# Editing a nanobody against a viral head decoration protein

The starting design was a 118-residue nanobody (VHH) set against a head decoration protein from a viral metagenome, or possibly one domain of that protein. All structures and binding outcomes here were predicted by computer, and none was measured.

Target: MSQQIGHIEFDTMGHESPQHTVGALFESPDGKTYRYVKFDDGAAVAAVAKNVCYIKAIDLANGVYTISSDYADAGSLRNFVDGVFLSALTDGYYGFVQTYGECKGVATDGGGDIVKGDFAIAAAANGQVDRMIAGTAPTYKVVGLALADDGLATVDLFLLLAQ

Starting nanobody: QVKLEESGGGLVQAGGSLRLSCAASGRTSSIAFMGWFRQTPGKERELVAAIDSRGSITHYADSVKGRFTISRDNAKSTVYLQMNSLKPEDTAVYYCAAYDYISNTMYWGPGTQVTVSS

Co-folded model of the target and the binder:
Amino acid sequence: MSQQIGHIEFDTMGHESPQHTVGALFESPDGKTYRYVKFDDGAAVAAVAKNVCYIKAIDLANGVYTISSDYADAGSLRNFVDGVFLSALTDGYYGFVQTYGECKGVATDGGGDIVKGDFAIAAAANGQVDRMIAGTAPTYKVVGLALADDGLATVDLFLLLAQ
Amino acid sequence: QVKLEESGGGLVQAGGSLRLSCAASGRTSSIAFMGWFRQTPGKERELVAAIDSRGSITHYADSVKGRFTISRDNAKSTVYLQMNSLKPEDTAVYYCAAYDYISNTMYWGPGTQVTVSS
Repeated sequence: MSQQIGHIEFDTMGHESPQHTVGALFESPDGKTYRYVKFDDGAAVAAVAKNVCYIKAIDLANGVYTISSDYADAGSLRNFVDGVFLSALTDGYYGFVQTYGECKGVATDGGGDIVKGDFAIAAAANGQVDRMIAGTAPTYKVVGLALADDGLATVDLFLLLAQ
Repeated sequence: QVKLEESGGGLVQAGGSLRLSCAASGRTSSIAFMGWFRQTPGKERELVAAIDSRGSITHYADSVKGRFTISRDNAKSTVYLQMNSLKPEDTAVYYCAAYDYISNTMYWGPGTQVTVSS
């Protein structure tokens, strides 16, 4: 059935073949932004909802925008955060990650004291965020602004990735 | 690359007001947020206020809530910090900052001194 009669569902488990322009940004009426991507860990294990994802490969001329749950697939560069998984997206499938706007329950590394108003950056652990240490330049990708004190394992963020 | 220019600092008596301005120039299309940090000697910089590129969310340090207001001119990549009911504790160098989400670069202005006398 035609979903395109007014709505795109952003939190699905994905599709084996692309249903939208790969790598494109989509804005929903509530002001959130999502990117359509291929999830490819090569492990036949679904994504973990509310974990951050990392850029694995981009070649838009050939329709490639691939992300992973593990930044070691992109060389140990945790600066390559691109979005947050919304669902248990199937490995090898195309689906959406959220890049901008309110996102509740983003995974943390469990050891940081993220308080309301802190900026969150990519953590050393895959899929997680940590607080930005006060001072100068962020050492890793800024993911968002904390909307509440963290609950130890998760934090509500306003995502500030692609828009 | 992005250049930030601050203005509006100075000396003011307690209870007074100042308005800081920060203009961003250069390649500003991927700036995700702009904001103000402040630093007193011997302390780390602390976030004072931030606003995202669409103006959808603002955030304030607890110590300035209700007294300071951040705003932006969406057409010009300029942010303002209206500082009312100033206290001697607000004395600091205030730095404008802008974060570029494509290059993962935090740009800083040179800083402007705010001094609040009792």

Residues are numbered sequentially along each chain, not by an antibody scheme. The nanobody's CDR1 lay against the target's Phe119 and Leu160, and framework Leu47 also touched Phe119. CDR2 spanned strand residues including Glu27, Thr33, Tyr100 and Phe158, while CDR3 met the loop from Pro138 to Val142 and the end of the target chain. Each mutant was made from, and compared with, the best design so far, called the reference.

## 1. Arg54 to Pro

Changing CDR2 Arg54 to Pro made the nanobody much less likely to bind, by the model. The arginine had formed a salt bridge with the target's Glu27, hydrogen-bonded to Thr33 and the Gly31 backbone, and rested on Tyr100. Proline lacks the reach and charge for this and also constrains the loop. No reliable complex was predicted, and Arg54 stayed.

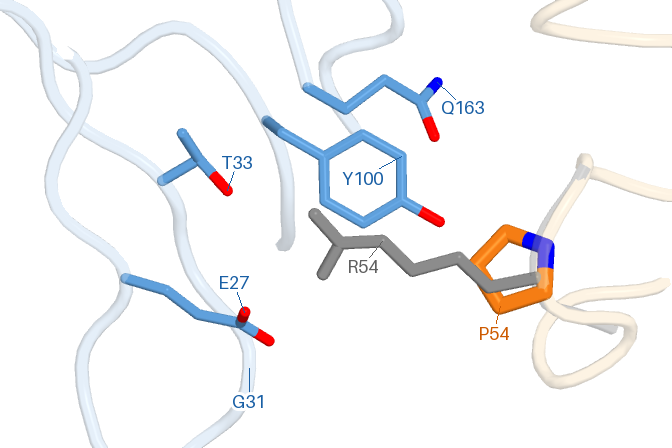
Arg54 to Pro, laid onto the reference pose near target Glu27, Gly31, Thr33 and Tyr100, with the old side chain gray, the new one orange and target residues blue. The close-ups each come from a single predicted structure, whose polar contacts are dashed; only those that persist from model to model count as bonds in the text.

## 2. Tyr101 to Thr

Replacing CDR3 Tyr101 with Thr was expected to reduce affinity. The tyrosine had packed against the target's Leu161 and Ala162 while its backbone hydrogen-bonded to Lys141. Threonine retains the backbone groups, so the missing ring is the likelier cause, although the mutant's placement was too uncertain to confirm this. The edit was dropped.

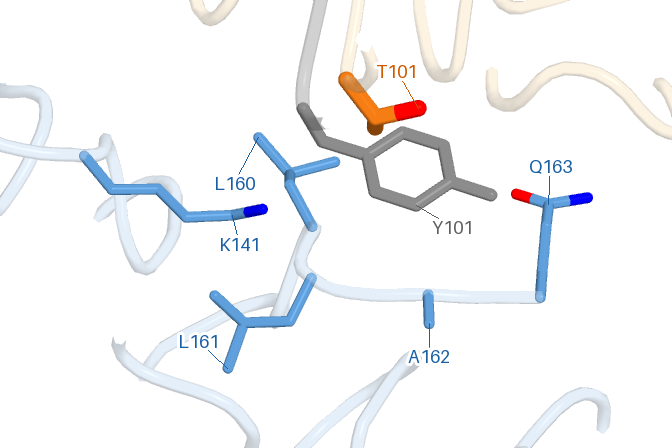
Tyr101 to Thr, with target Lys141, Leu161 and Ala162.

## 3. Ile57 to Phe and Ile102 to Leu

With Ile57 changed to Phe in CDR2 and Ile102 to Leu in CDR3, the model found binding more likely. Ile57 had touched the target's Phe158, and the larger ring reached Leu147 as well. Ile102 had only grazed target Lys141, and leucine made no lasting contact. The nanobody's Leu47 also came to rest on target Gly117. Broader nonpolar packing may have helped, but neither edit was tested alone. This mutant became the reference.

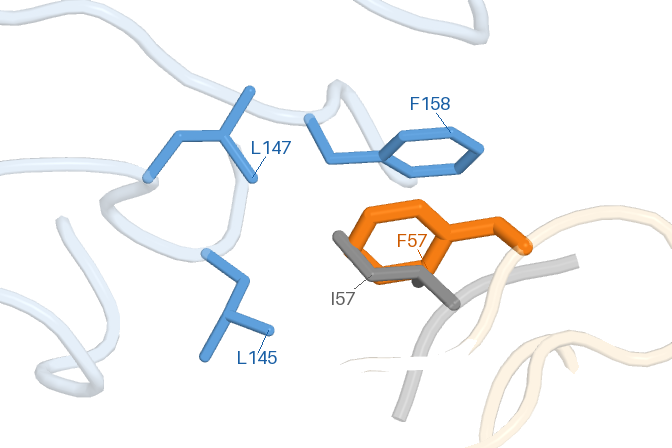
Ile57 to Phe, with target Leu145, Leu147 and Phe158.

## 4. Met106 to Phe

Turning CDR3 Met106 into Phe was expected to enhance affinity. In the reference, the methionine lay against the target's Phe119. Phenylalanine kept that contact and added Met132 and Pro138, suggesting that a broad, rigid ring filled this hydrophobic patch better. The nanobody's Tyr99 also gained a hydrogen bond to target Lys141. The edit was carried forward.

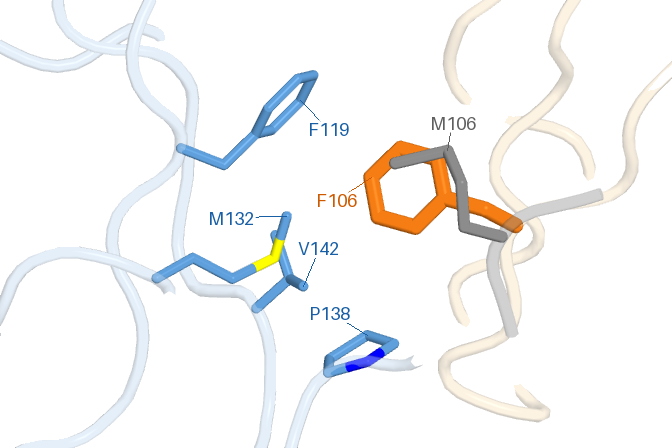
Met106 to Phe, with target Phe119, Met132 and Pro138.

## 5. Phe57 to Tyr

Editing Phe57 to Tyr left predicted affinity about the same. Both rings packed on the target's Leu147 and Phe158, and the added hydroxyl found no hydrogen-bonding partner on the target. The reference kept Phe57.

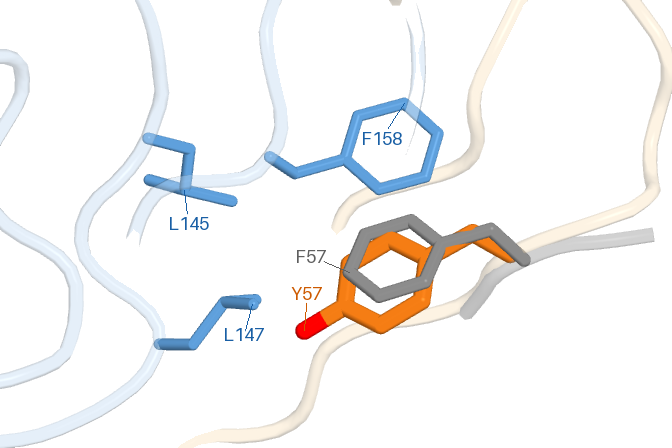
Phe57 to Tyr, with target Leu145, Leu147 and Phe158.

## 6. Phe57 to Asp

When Phe57 became Asp, the nanobody was less likely to bind, by the model. Aspartate still touched the target's Phe158 but no longer reached Leu147. Elsewhere, the nanobody's Phe37 gained packing on target Phe119, while its Arg54 and His59 lost packing on Glu27 and Lys116, respectively. A carboxylate is costly to strip of water, which probably made it a poor neighbor for this nonpolar surface. The edit was discarded.

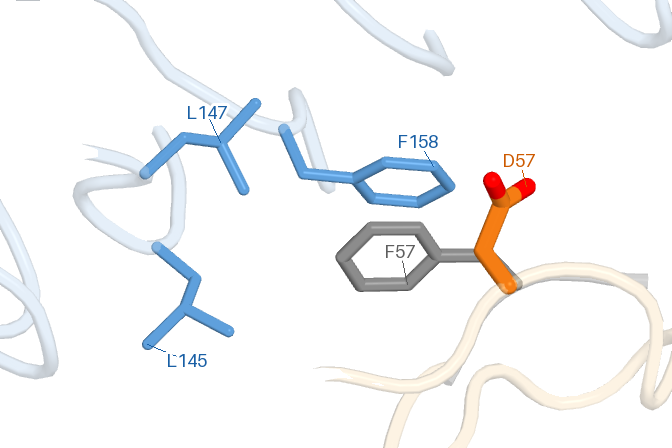
Phe57 to Asp, with target Leu145, Leu147 and Phe158.

## 7. Tyr99 to Arg

Changing CDR3 Tyr99 to Arg was expected to reduce affinity sharply. Tyrosine had hydrogen-bonded to the target's Lys141 and packed against Val142 and Leu160. Arginine would replace that ring with a flexible chain and bring positive charge near the lysine, and either could have hurt. The model found no convincing way to seat the mutant, and Tyr99 remained.

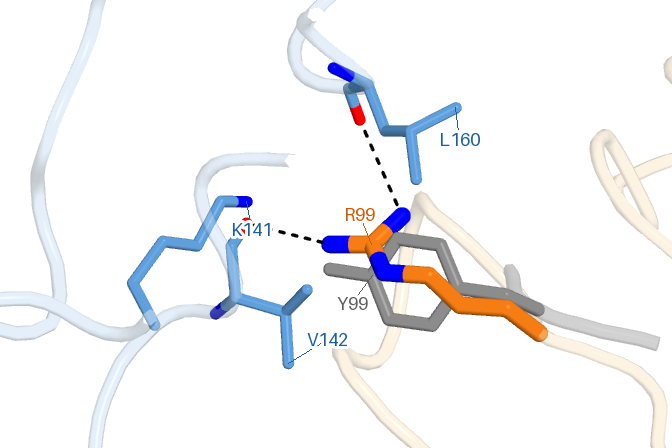
Tyr99 to Arg, with target Lys141, Val142 and Leu160.

## 8. Arg54 to Asp and Tyr99 to Asn

Combining Arg54 to Asp with Tyr99 to Asn made binding far less likely in the model. Aspartate would face the target's Glu27 with a like charge where there had been a salt bridge. Asparagine can hydrogen-bond but offers Val142 and Leu160 little nonpolar surface. No dependable pose emerged, and the loss could not be divided between the edits. Neither was kept.

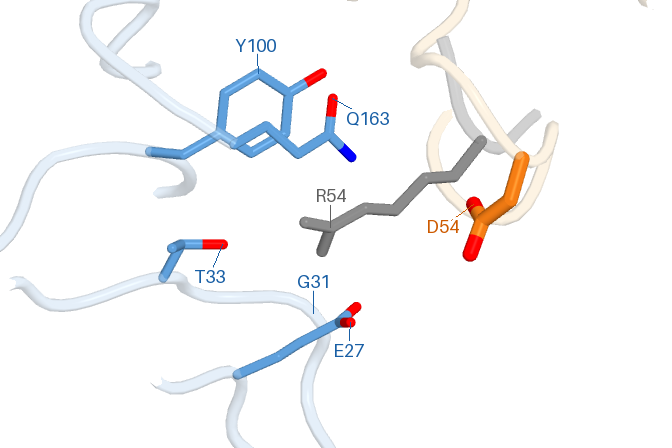
Arg54 to Asp, with target Glu27, Gly31, Thr33 and Tyr100.

## 9. Phe106 to Asp

Replacing Phe106 with Asp brought a large drop in predicted affinity. The ring had covered the target's Phe119, Met132 and Pro138, none of which can balance a charge. The mutant could not be placed with confidence, but a short, charged side chain probably failed where nonpolar methionine and phenylalanine had fitted. Phe106 was retained.

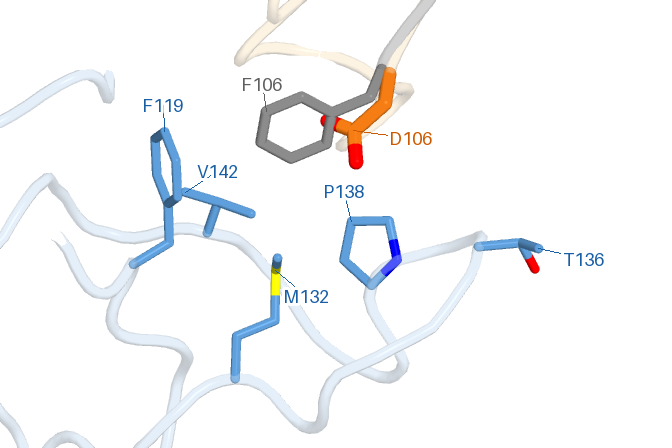
Phe106 to Asp, laid onto the reference pose near target Phe119, Met132 and Pro138.

## 10. Ser53 to Ala

After CDR2 Ser53 was changed to Ala, the nanobody was about as likely to bind, by the model. Serine's hydrogen bond to the target's terminal Gln163 disappeared, and alanine merely brushed Tyr100 and Gln163. That bond apparently contributed little, perhaps because water could replace it. The reference was unchanged.

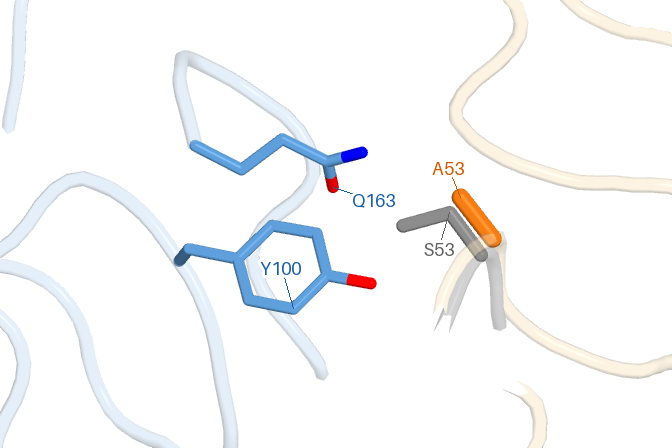
Ser53 to Ala, with target Tyr100 and Gln163.

## 11. Tyr99 to Ala

Trimming Tyr99 to Ala was expected to reduce affinity greatly. A methyl group can neither supply the hydroxyl's hydrogen bond to target Lys141 nor match the ring's packing on Val142 and Leu160, and the predicted pose was unreliable. Since alanine adds no charge, losing the tyrosine seemed enough to explain the arginine result too. The edit was not adopted.

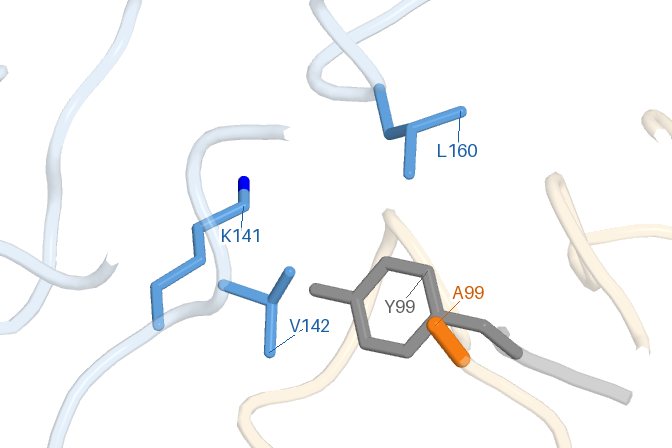
Tyr99 to Ala, with target Lys141, Val142 and Leu160.

## 12. Asp52 to Ser and Phe106 to Tyr

The mutant carrying Asp52 to Ser in CDR2 and Phe106 to Tyr was much less likely to bind, by the model. Asp52 had hydrogen-bonded to the target's Tyr100 and touched Phe158, and serine may have been too short to do so. Tyr106 would introduce a hydroxyl among target Phe119, Met132 and Pro138. With no trustworthy complex and neither edit isolated, the cause stayed open. Both were dropped.

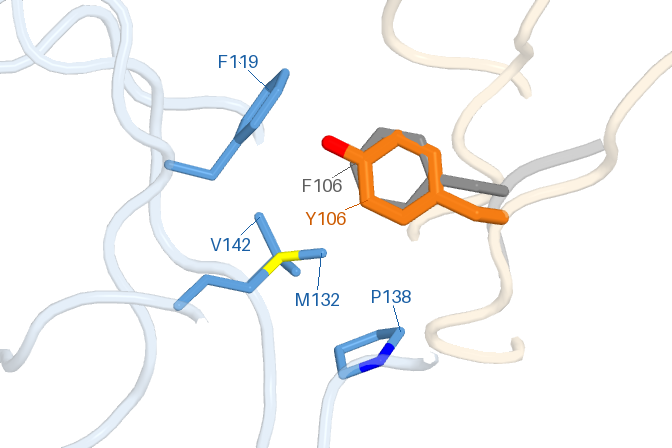
Phe106 to Tyr, with target Phe119, Met132 and Pro138.

## 13. Ser53 to Thr and Phe57 to Tyr

Pairing Ser53 to Thr with Phe57 to Tyr produced no appreciable change in expected affinity. Despite its hydroxyl, threonine lost the hydrogen bond to target Gln163 and only skimmed that residue and Tyr100. Tyr57 again packed on target Leu147 and Phe158. This agreed with the tolerance each position had shown in mutants 5 and 10, and the reference stood.

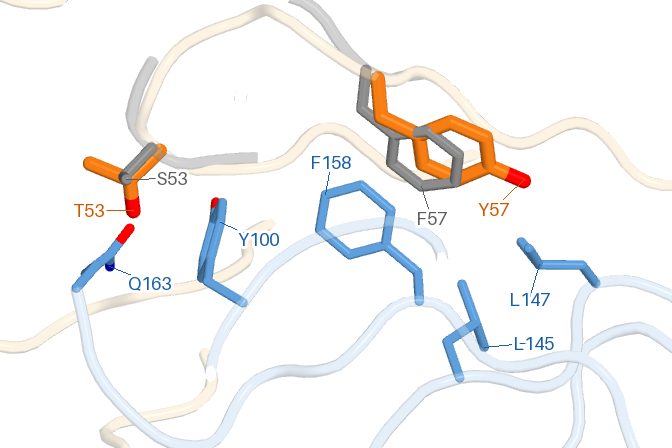
Ser53 to Thr and Phe57 to Tyr, with target Tyr100, Leu147, Phe158 and Gln163.

## 14. Phe57 to Ser

Changing Phe57 to Ser left the modelled likelihood of binding about level. Serine touched only the target's Phe158, but the nanobody's His59 gave up Lys116 and packed on Leu147 and Phe158, perhaps compensating. Framework Phe37 also met target Phe119. A ring at position 57 thus appeared dispensable, and aspartate's penalty more plausibly came from charge than size. Phe57 stayed in the reference.

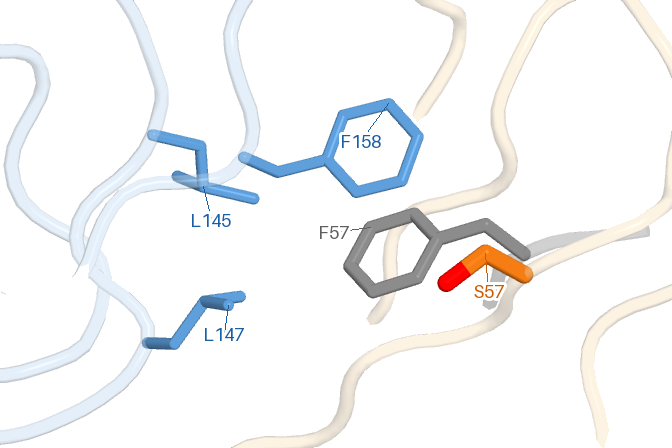
Phe57 to Ser, with target Leu145, Leu147 and Phe158.

## 15. Ala32 to Asn

Editing CDR1 Ala32 to Asn made the nanobody more likely to bind, by the model. Alanine had packed on the target's Leu160 and hydrogen-bonded to Tyr100 through its own backbone. Asparagine packed on both and formed a hydrogen bond to the Leu160 backbone instead, while the nanobody's Phe37 gained contact with target Phe119. A small amide probably suited this spot by filling space and pairing with exposed main chain. The mutant became the reference.

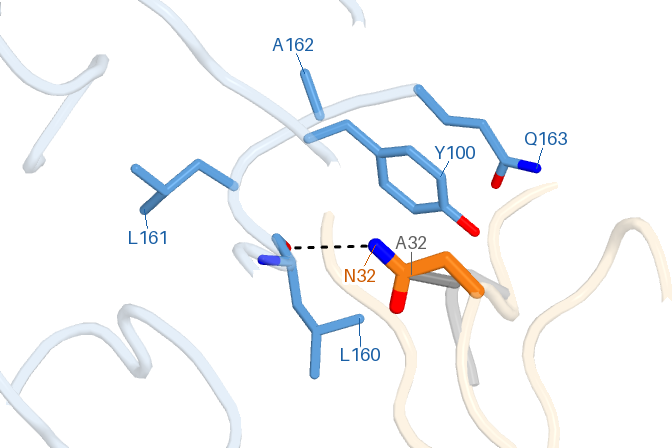
Ala32 to Asn, with target Tyr100, Leu160 and Ala162.

## 16. Phe33 to Leu and Tyr101 to Phe

Together, Phe33 to Leu in CDR1 and Tyr101 to Phe were expected to enhance affinity. Leu33 preserved packing on the target's Phe119 and Leu160. Phe101 kept the backbone hydrogen bond to Lys141 and packing on Ala162 and Gln163, but lost Leu161. The nanobody's hydrogen bond to target Gln163 passed from Ser53 to the Ser29 backbone. These small shifts did not clearly explain the gain, and neither edit could be credited alone. Both were carried forward.

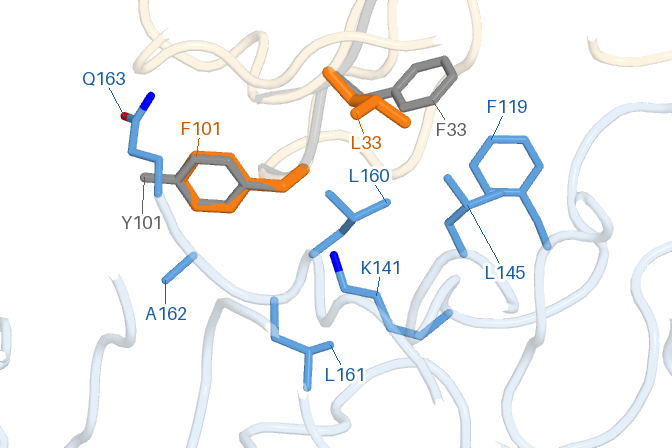
Phe33 to Leu and Tyr101 to Phe, with target Phe119, Lys141, Leu160, Ala162 and Gln163.

## 17. Asn104 to Tyr

With CDR3 Asn104 changed to Tyr, binding became far less likely, by the model. Asparagine had hydrogen-bonded to the backbone of target Tyr140 and Val142 and packed on Pro138 and Lys141. Tyrosine lost those bonds and lay against Asn79 and Lys141. The nanobody's Ser29, Asn32 and Arg54 also lost hydrogen bonds to the target's terminus, although its Ser53 bonded to Gln163 again and its Tyr99 to the Val142 backbone. The bulky ring probably could not reproduce the amide's close fit to the loop. Asn104 was kept.

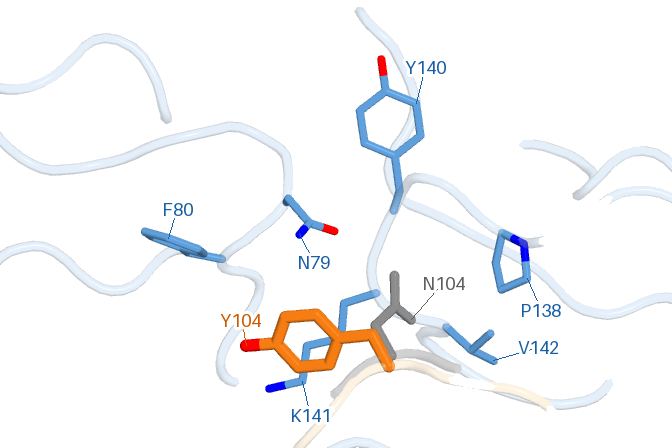
Asn104 to Tyr, with target Asn79, Pro138, Tyr140, Lys141 and Val142.

## The final design

Mutant 16 was the best overall, with a confidently modelled interface, and was predicted to be much more likely to bind than the starting design. It carried Ala32 to Asn, Phe33 to Leu, Ile57 to Phe, Tyr101 to Phe, Ile102 to Leu and Met106 to Phe.

Final nanobody: QVKLEESGGGLVQAGGSLRLSCAASGRTSSINLMGWFRQTPGKERELVAAIDSRGSFTHYADSVKGRFTISRDNAKSTVYLQMNSLKPEDTAVYYCAAYDFLSNTFYWGPGTQVTVSS

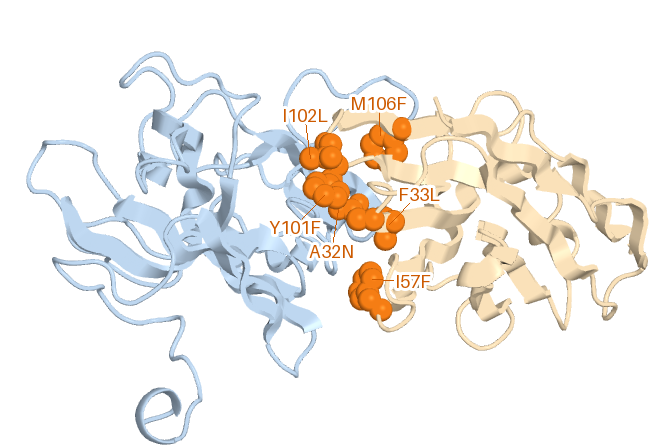
The final complex, with the target pale blue, the nanobody pale orange and side chains that differ from the start as orange spheres.

## What the predictions favored

The predictions favored an interface carried by four nanobody residues: Arg54 reaching the target's Glu27, Gly31 and Thr33; Tyr99 bonding to Lys141 and covering Val142 and Leu160; Asn104 pairing with the loop backbone; and Phe106 filling the patch of Phe119, Met132 and Pro138. They also favored asparagine at nanobody position 32 and an aromatic ring at 101, whose hydroxyl seemed unnecessary. Position 33 accepted leucine or phenylalanine, while 53 tolerated small side chains and 57 varied uncharged ones. Asp52, altered only alongside another edit, was prudent to keep.

The model disfavored negative charge at nanobody positions 57 and 106, proline at 54, threonine at 101, a bulky ring at 104 and every tested replacement of Tyr99.